# What a TetR-family regulator asks of an antibody: a residue-by-residue walkthrough

The target is a TetR-family transcriptional regulator from Coriobacteriia, and the binder is an antibody Fv with a heavy chain (HC) and a light chain (LC). Everything here is computed, not measured: the complexes are predicted structures, and each variant is judged by how well its predicted interface holds up.

Target sequence: MTAVQSSSREKILAAARNEFWKHGFEKASLRTIAQQTHMTTGAIYGYFTSKQALFDALVEPAAAGLLALFEKAQEDFYALSPDKQGMEAMLDYTLAVSKRITEALYANRDSFLLVLEKAGGTPWENYVDRFVEIEVKSTAEYIEICNARSNESMSPISGILAHALARSYFSCVFEIFYNEPDEGIAATYIQELVYFYHSGYASLFDKLRS

Starting binder, HC then LC: VH: QVQLVQSGAEVKKPGSSVKVSCKASGYTSRSGIIHWVRQAPGQGLEWMGWIFMVFPFRQYNEKFKGRVTITADKSTSTAYMELSSLRSEDTAVYYCARRGFGIFYWGQGTTVTVSS VL: DIQMTQSPSSLSASVGDRVTITCKASQNDFSPYAWYQQKPGKAPKSLISSTSSLQSGVPSRFSGSGSGTDFTLTISSLQPEDFATYFCQQSSLFGLTFGQGTKVEIK

Predicted structure:
């Protein structure tokens, strides 16, 4: 790819980011983006097949990457030794993962703000729900793993409660992210949130044990 | 059971490219991540990169960045690894691997020989 | 960037010997560890997952242990079929890291 082609693609992305931020996906105008880049709408279609493809190019690397990292963290948790899957070790693991996820959020803050606030009318509209789905599945799997051990007997958590707890947690995480531009301060708040939810889950799992 | 079946052995000339396929079958609770790992003759295992099958996200070992492209076709449950600008030192067995319930499952390996 | 240093690189042993292979990670992390056996021309075979969990069909003479950054594979009484190369592996958020391998040869 030549330097001229790279520069043109990057100019389109920069103008698109501003347009999407100002108007949201549904109201954003390819004609305005073309005018701001001194190009025709047809020339923009040479780089991006649709307005959706343009929005995806701005958010997908960051948004898909964070979901992938969260999924990998969950997969790796189940591969830890059994003594590192207890509630105390789970806190330490969750704190370590949350720190890395916070770093990823702030490294791509503009893209995440777009996906969280300006993605109405796109497949990204329900982005937070993807984290909730992963967490609900992981909670159910944790109970199954604990019950497979010879001295554990936990009742299943209700589907409604599992979903509500996961949604409330991620809503709080993204609320902090949205309102706090300083990564260091946000990381502290998110770690406090992790302690809060961990203590609640620990109590809940004790109640589910007979 | 998770199974990973790879494409057959290839002989390539320096400067060309190779594309190895890895078809996943069997179920897991997760869509999952597929890794690519290679092993040159008499050498250890070398991680090349991974891909997330649900949303295309890739991460590469810096050593191979610029020469390796990992892709997937979710509809066929198949991952691909393409290595370009081949050199004789790229002669290796190439493996795909996937985690299921804490255990890595490996493909049978694909031998790629780079010779004049 | 996580590095795995495996010791020794090779060893010679007799049938019946106790063999110990160590693996040291460059940082203390909440990463899962595994051990693999590989014979020439074959894919790696999982021996130990989750630091110490013996895989189905693996003889009880194999054991894994460790904490922090230090991990060990032990073969309590070496058998003729155990002459192979052994690899440790760590998984992190960024990818997989392998030790360089330990070749166990007949003395």
């Amino acid at each position: 790819m030549t330097a001229v082609q790279s520069s043109s693609r990057e100019k389109i992305l920069a103008a698109a980011r501003n347009e999407f931020w100002k108007h949201g996906f549904e109201k954003a105008s390819l004609r305005t983006i073309a005018q701001q880049t001194h190009m025709t709408t047809g020339a923009i279609y040479g780089y991006f097949t649709s307005k959706q493809a343009l929005f995806d190019a701005l958010v997908e690397p960051a948004a898909a990457g964070l979901l992938a990292l969260f999924e990998k963290a969950q997969e790796d948790f189940y591969a830890l030794s059994p003594d590192k899957q207890g509630m105390e070790a789970m806190l330490d693991y969750t704190l370590a993962v949350s720190k890395r996820i916070t770093e990823a959020l702030y490294a791509n803050r503009d893209s995440f703000l777009l996906v969280l606030e300006k993605a109405g009318g796109t497949p990204w509209e329900n982005y937070v729900d993807r984290f909730v789905e992963i967490e609900v599945k992981s909670t159910a799997e944790y109970i199954e793993i604990c019950n497979a051990r010879s001295n554990e007997s936990m009742s299943p958590i209700s589907g409604i409660l599992a979903h509500a707890l996961a949604r409330s947690y991620f809503s709080c995480v993204f609320e902090i992210f949205y309102n706090e531009p300083d990564e260091g301060i946000a990381a502290t708040y998110i770690q406090e949130l992790v302690y809060f939810y961990h203590s609640g889950y620990a109590s809940l799992f004790d109640k589910l044990r007979s | 059971q998770v199974q990973l079946v790879q494409s057959g052995a290839e002989v390539k000339k320096p400067g060309s490219s190779v594309k190895v396929s890895c078809k996943a079958s069997g179920y897991t609770s997760r869509s999952g991540i597929i890794h690519w790992v290679r092993q040159a003759p008499g050498q250890g295992l070398e991680w090349m990169g991974w891909i997330f099958m649900v949303f295309p996200f890739r991460q590469y070992n810096e050593k191979f960045k610029g020469r390796v492209t990992i892709t997937a076709d979710k509809s066929t449950s198949t991952a691909y690894m393409e290595l370009s600008s081949l050199r004789s030192e790229d002669t290796a067995v190439y493996y795909c691997a996937r985690r299921g319930f804490g255990i890595f499952y490996w493909g049978q390996g694909t031998t790629v020989t780079v010779s004049s | 960037d996580i590095q795995m240093t495996q010791s020794p690189s090779s060893l010679s042993a007799s049938v019946g010997d106790r063999v110990t292979i160590t693996c040291k990670a460059s940082q203390n992390d909440f990463s899962p560890y595994a051990w693999y056996q590989q014979k020439p021309g074959k894919a790696p075979k999982s021996l130990i997952s989750s630091t110490s969990s013996l895989q189905s069909g693996v003889p009880s003479r194999f054991s894994g242990s460790g904490s922090g950054t230090d991990f060990t594979l032990t073969i309590s009484s070496l058998q003729p079929e155990d002459f192979a190369t052994y690899f440790c592996q760590q998984s992190s958020l960024f990818g997989l890291t392998f030790g360089q391998g330990t070749k166990v040869e007949i003395k």

Numbering runs sequentially along each chain. In the starting model, the binder sits across a bundle of target helices. HC F52, F55 and F57 pack around target A64, G65, L67 and A68. HC R30 forms salt bridges with target E71 and E141, and HC R99 with D76. On the other side, LC F30 packs on target D92, Y93 and A96, LC L93 and F94 reach R100, and LC S50 hydrogen-bonds to the backbone of A79 and L80.

## CDR-L2, beside target P82

The first variant is LC S53I. S53 sits at the edge of the interface, only grazing target P82. Following S53I, this binder is predicted to bind the target more tightly. I53 now packs on P82, probably because a larger, greasy side chain suits proline better than a small polar one does. I53 joins the working design.

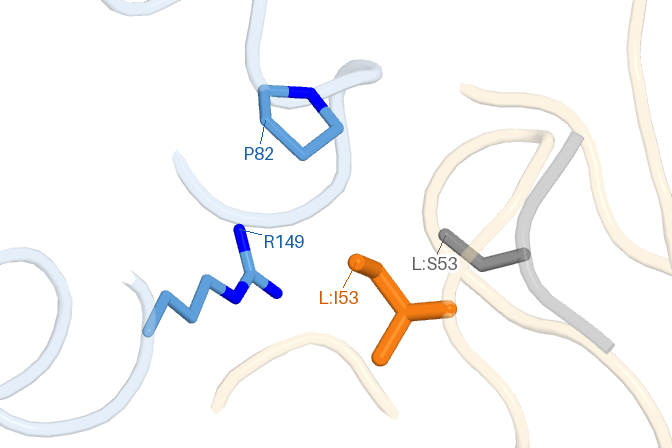
Close-up of LC S53I, with the old side chain gray, the new one orange and target residues P82 and R149 blue. Only one of the repeated predictions is pictured each time, with dashes for its possible hydrogen bonds; only those that persist from model to model count as bonds in the text.

## CDR-H3 and the neighboring CDR-L3

Next is HC G100D, in the middle of CDR-H3, where G100 has no steady contact with the target. Applied to the working design, G100D is predicted to disfavor binding strongly. The model no longer places the complex with confidence, and the contacts don't explain why. The replacement is dropped.

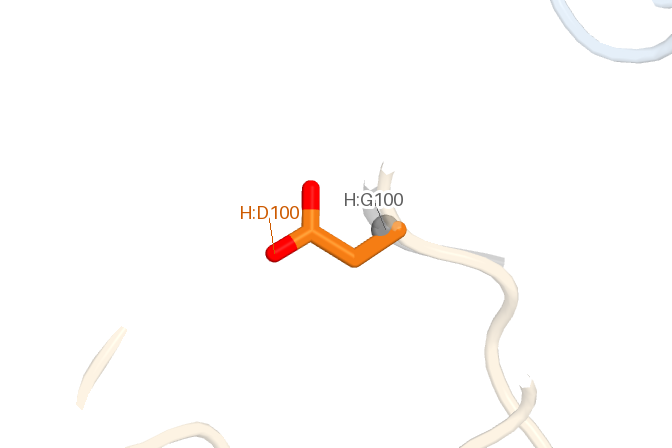
Close-up of HC G100D laid onto the earlier design's pose, with no target residue close enough to be drawn.

The next variant combines HC F101H, LC L93V and LC G95N. F101 lies near target E141 and E144 without gripping either, L93 packs on L69, K72, A73 and R100, and G95 just reaches K72. Entry — F101H, L93V and G95N, binder against the target: a large predicted regression from the working design. No trustworthy placement remains, so there are no new contacts to read. The smaller valine may fill the L93 site less well, but three replacements came together and none can be singled out. All three are dropped.

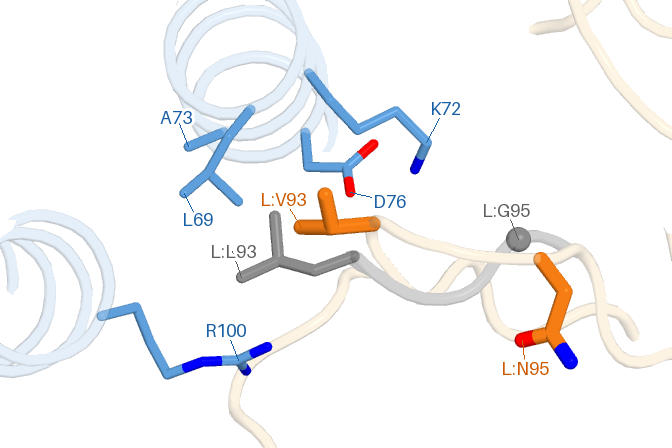
Close-up of LC L93V and G95N laid onto the earlier design's pose, with target residues L69, K72, A73, D76 and R100.

## The loops over target residues 71 to 96

This variant carries HC G32P, LC F30D and LC S50R. G32 brushes target E71. F30 packs on D92, Y93 and A96, while S50 hydrogen-bonds to the backbone of A79 and L80 and also to R149. Following these three replacements, this binder is predicted to bind the target much less tightly. The modelled pose is lost. One plausible contributor is F30D, which trades an aromatic ring for a negative charge beside target D92, though the data can't separate it from the other two. The working design stays as it was.

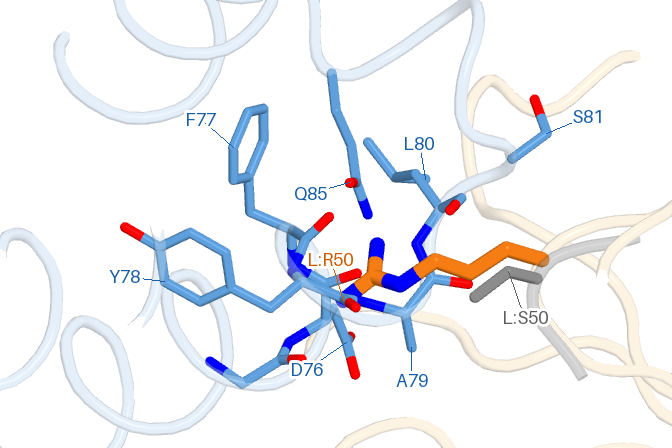
Close-up of LC S50R laid onto the earlier design's pose, with target residues E75, D76, F77, Y78, A79, L80, S81 and Q85.

LC S91M comes alone. S91, in CDR-L3, hydrogen-bonds to target K72 and D76. Applied to the working design, S91M is predicted to disfavor binding by a wide margin. The model can't settle on a pose. Methionine is bulkier and can't make serine's side-chain hydrogen bonds, which is a likely reason. S91 stays.

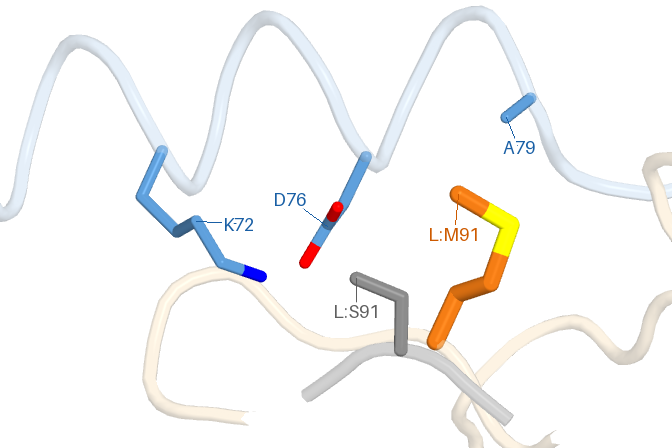
Close-up of LC S91M laid onto the earlier design's pose, with target residues K72, D76 and A79.

HC V54R, LC Y33L and LC I53V are then made together. V54 has no steady target contact, Y33 lightly touches A79, and I53 packs on P82. Entry — V54R, Y33L and I53V, binder against the target: a large predicted regression from the working design. Again no reliable pose emerges. Valine at 53 is still greasy, so that swap looks mild on paper, but the cause can't be assigned. None is kept.

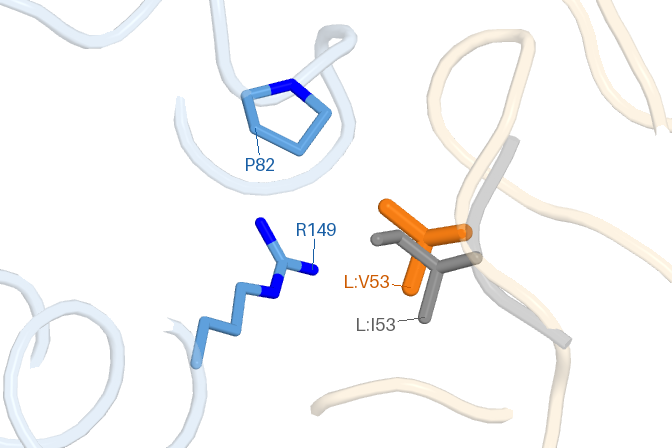
Close-up of LC I53V laid onto the earlier design's pose, with target residues P82 and R149.

## The acidic residues facing CDR-H1 and CDR-H3

HC R30T, HC F101R and LC P32A go in together. R30 forms salt bridges with target E71 and E141, packs on E75 and hydrogen-bonds to S138. F101 only skims E141 and E144, and P32 packs on D76, A79 and L80. Following these replacements, this binder is predicted to bind the target more tightly. T30 makes no steady contact, A32 keeps only A79, and R101 gains a salt bridge with E144. That new pairing of opposite charges may offset what R30 gave up, but the three effects aren't separated. All three carry forward.

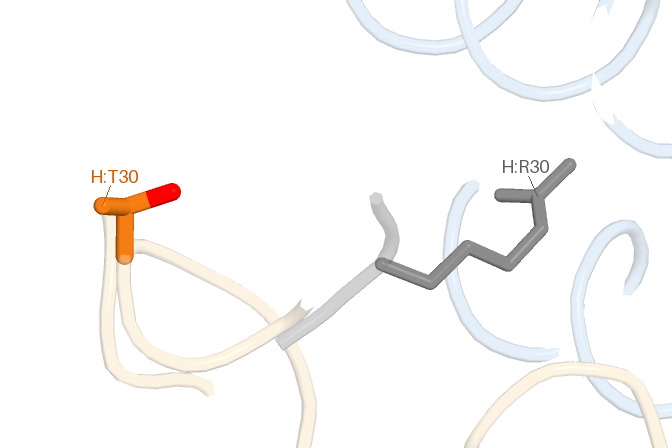
Close-up of HC R30T, with the old binder laid onto the new pose and no target residue close enough to be drawn.

HC I103P follows, further along CDR-H3, where I103 has no steady target contact. Applied to the working design, I103P is predicted to be binding-neutral. P103 doesn't touch the target either, which fits the flat result. The working design keeps I103.

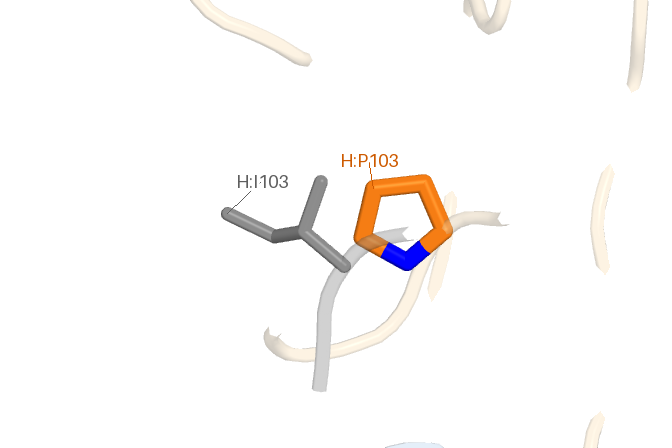
Close-up of HC I103P, with no target residue close enough to be drawn.

## Charge at CDR-L2 and CDR-H3

LC S50D revisits the serine that hydrogen-bonds to the backbone of target A79 and L80. Entry — S50D, binder against the target: a large predicted regression from the working design. D50 does form a salt bridge with R100, but the binder settles in a different pose and the old backbone hydrogen bonds are gone. One new charge pair apparently doesn't repay that shift. S50 stays.

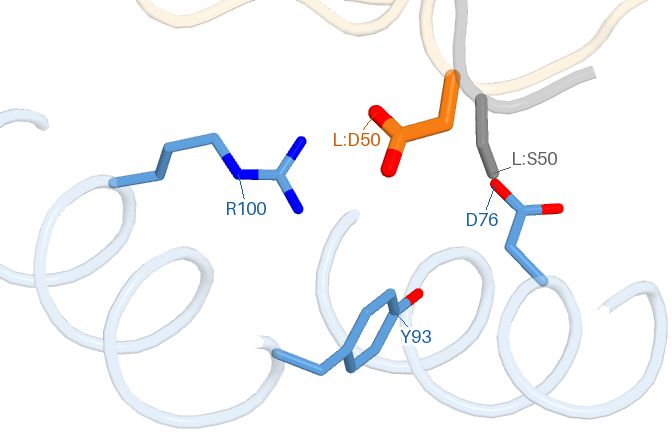
Close-up of LC S50D, with the old binder laid onto the new pose and target residues D76, Y93 and R100.

HC R99S, HC R101L and LC L93I form the next variant. R99 packs on target E75 and A79 and forms a salt bridge with D76, R101 pairs with E144, and L93 packs on L69, K72 and A73. Following these replacements, this binder is predicted to bind the target far less tightly. The pose can't be trusted. Removing two positive charges that face acidic residues is a reasonable suspect, though L93I may contribute. All three are dropped.

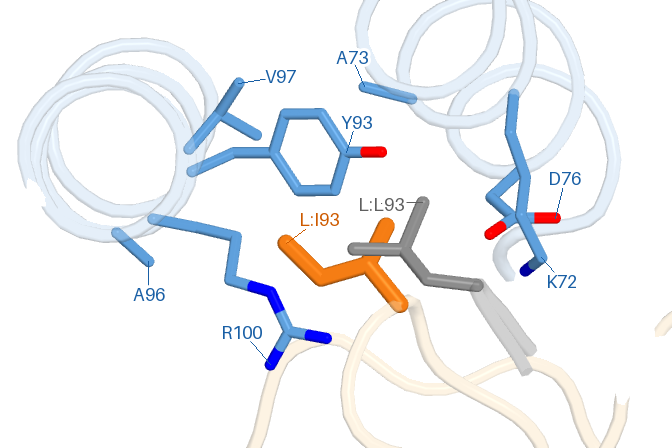
Close-up of LC L93I, with target residues K72, A73, D76, Y93, A96, V97 and R100.

## CDR-L3 against R100, and CDR-H1 against K137

LC L93W replaces the same leucine, which packs on L69, K72 and A73. Applied to the working design, L93W is predicted to favor binding. W93 packs on A73, V97 and R100, likely because its broad aromatic surface reaches further than leucine's. W93 is carried forward.

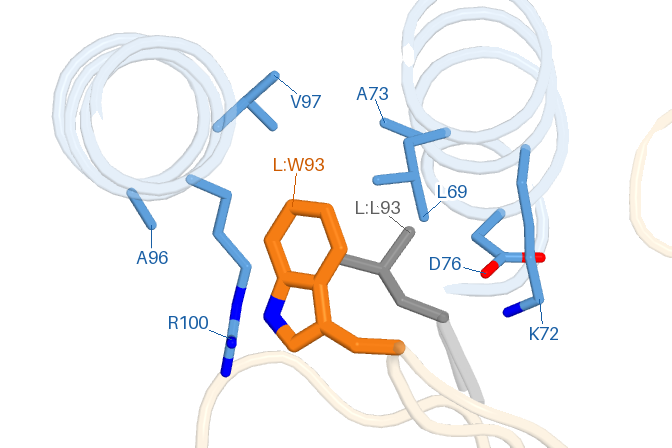
Close-up of LC L93W, with target residues L69, K72, A73, D76, A96, V97 and R100.

HC S31D lies in CDR-H1, where S31 only grazes target K137. Entry — S31D, binder against the target: no predicted change from the working design. D31 gains a salt bridge with K137, while W93 loses its packing on A73. The new charge pair may simply add little here. S31 is retained.

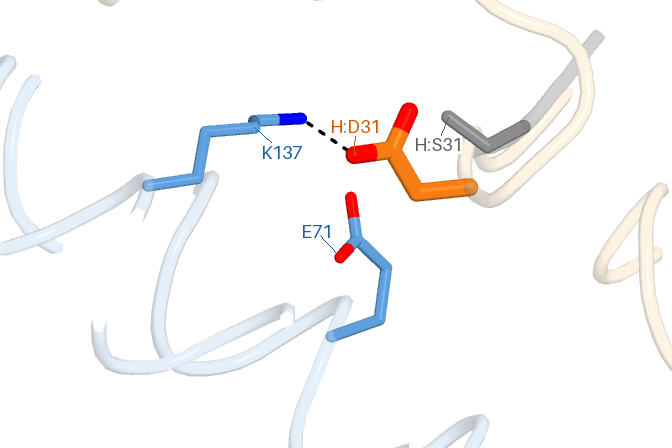
Close-up of HC S31D, with target residues E71 and K137.

## The HC core: R99 and the CDR-H2 aromatics

HC R99F tests the arginine that packs on E75 and A79 and bridges to D76. Following R99F, this binder is predicted to bind the target much less tightly. F99 only skims those three residues. Phenylalanine carries no charge to answer D76, which probably matters. R99 remains.

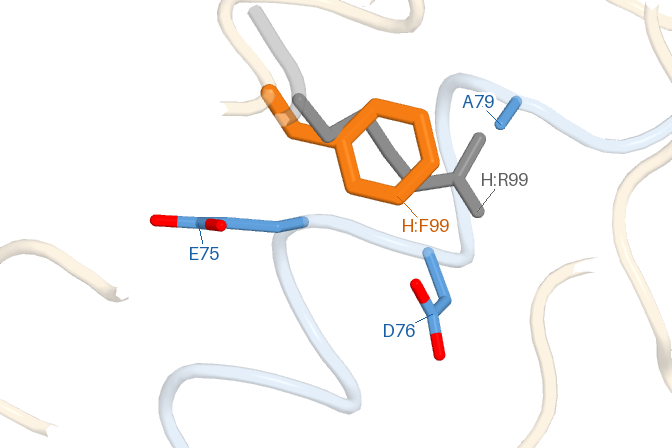
Close-up of HC R99F, with target residues E75, D76 and A79.

HC F52H, F55Y and G100D are made together. F52 packs on L67, A68 and E71, F55 on A64, L67, W124 and R130, and G100 touches nothing steadily. Applied to the working design, this trio is predicted to favor binding. H52 keeps A68 and hydrogen-bonds to E71, Y55 packs on A64, L67 and A68, and D100 still makes no steady contact. Keeping a ring while adding polarity may suit this mixed surface. G100D alone looked harmful on an earlier design, so its effect seems to depend on context. All three are kept.

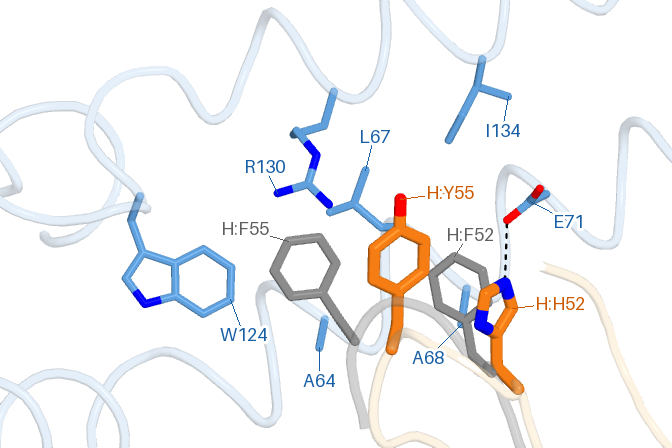
Close-up of HC F55Y and F52H, with target residues A64, L67, A68, E71, W124, R130 and I134.

This last working design is the best overall, and it is predicted to bind far better than the start.

Final binder, HC then LC: VH: QVQLVQSGAEVKKPGSSVKVSCKASGYTSTSGIIHWVRQAPGQGLEWMGWIHMVYPFRQYNEKFKGRVTITADKSTSTAYMELSSLRSEDTAVYYCARRDRGIFYWGQGTTVTVSS VL: DIQMTQSPSSLSASVGDRVTITCKASQNDFSAYAWYQQKPGKAPKSLISSTSILQSGVPSRFSGSGSGTDFTLTISSLQPEDFATYFCQQSSWFGLTFGQGTKVEIK

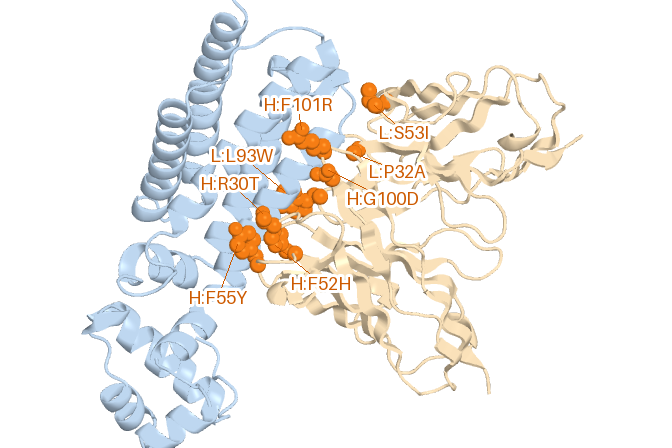
The whole final complex, with the target pale blue, the binder pale orange and the side chains that differ from the start shown as orange spheres.

## What this target wants from a binder

The predictions favor a positive charge at HC 99, facing D76 and E75: phenylalanine there fails alone, and serine fails in company. Arginine at HC 101, opposite E144, appears only in improved designs, though it arrived with other replacements. HC R30 proved dispensable in that same combination, so not every salt bridge earns its place.

At LC 93, the predictions favor a large aromatic side chain over R100 and V97. Valine and isoleucine appear only in failed combinations. At LC 53, a greasy side chain against P82 beats serine. At LC 50 and 91, small polar serine is the safer choice: aspartate at 50 and methionine at 91 each fail alone. In CDR-H2, rings with some polarity at 52 and 55 look favorable over A64, A68 and E71, but only as a group. LC F30 is best left aromatic, on weaker evidence.

What to avoid is disturbing these anchors for the sake of one extra contact. S50D gains a salt bridge and loses the pose, and S31D gains one for no predicted benefit.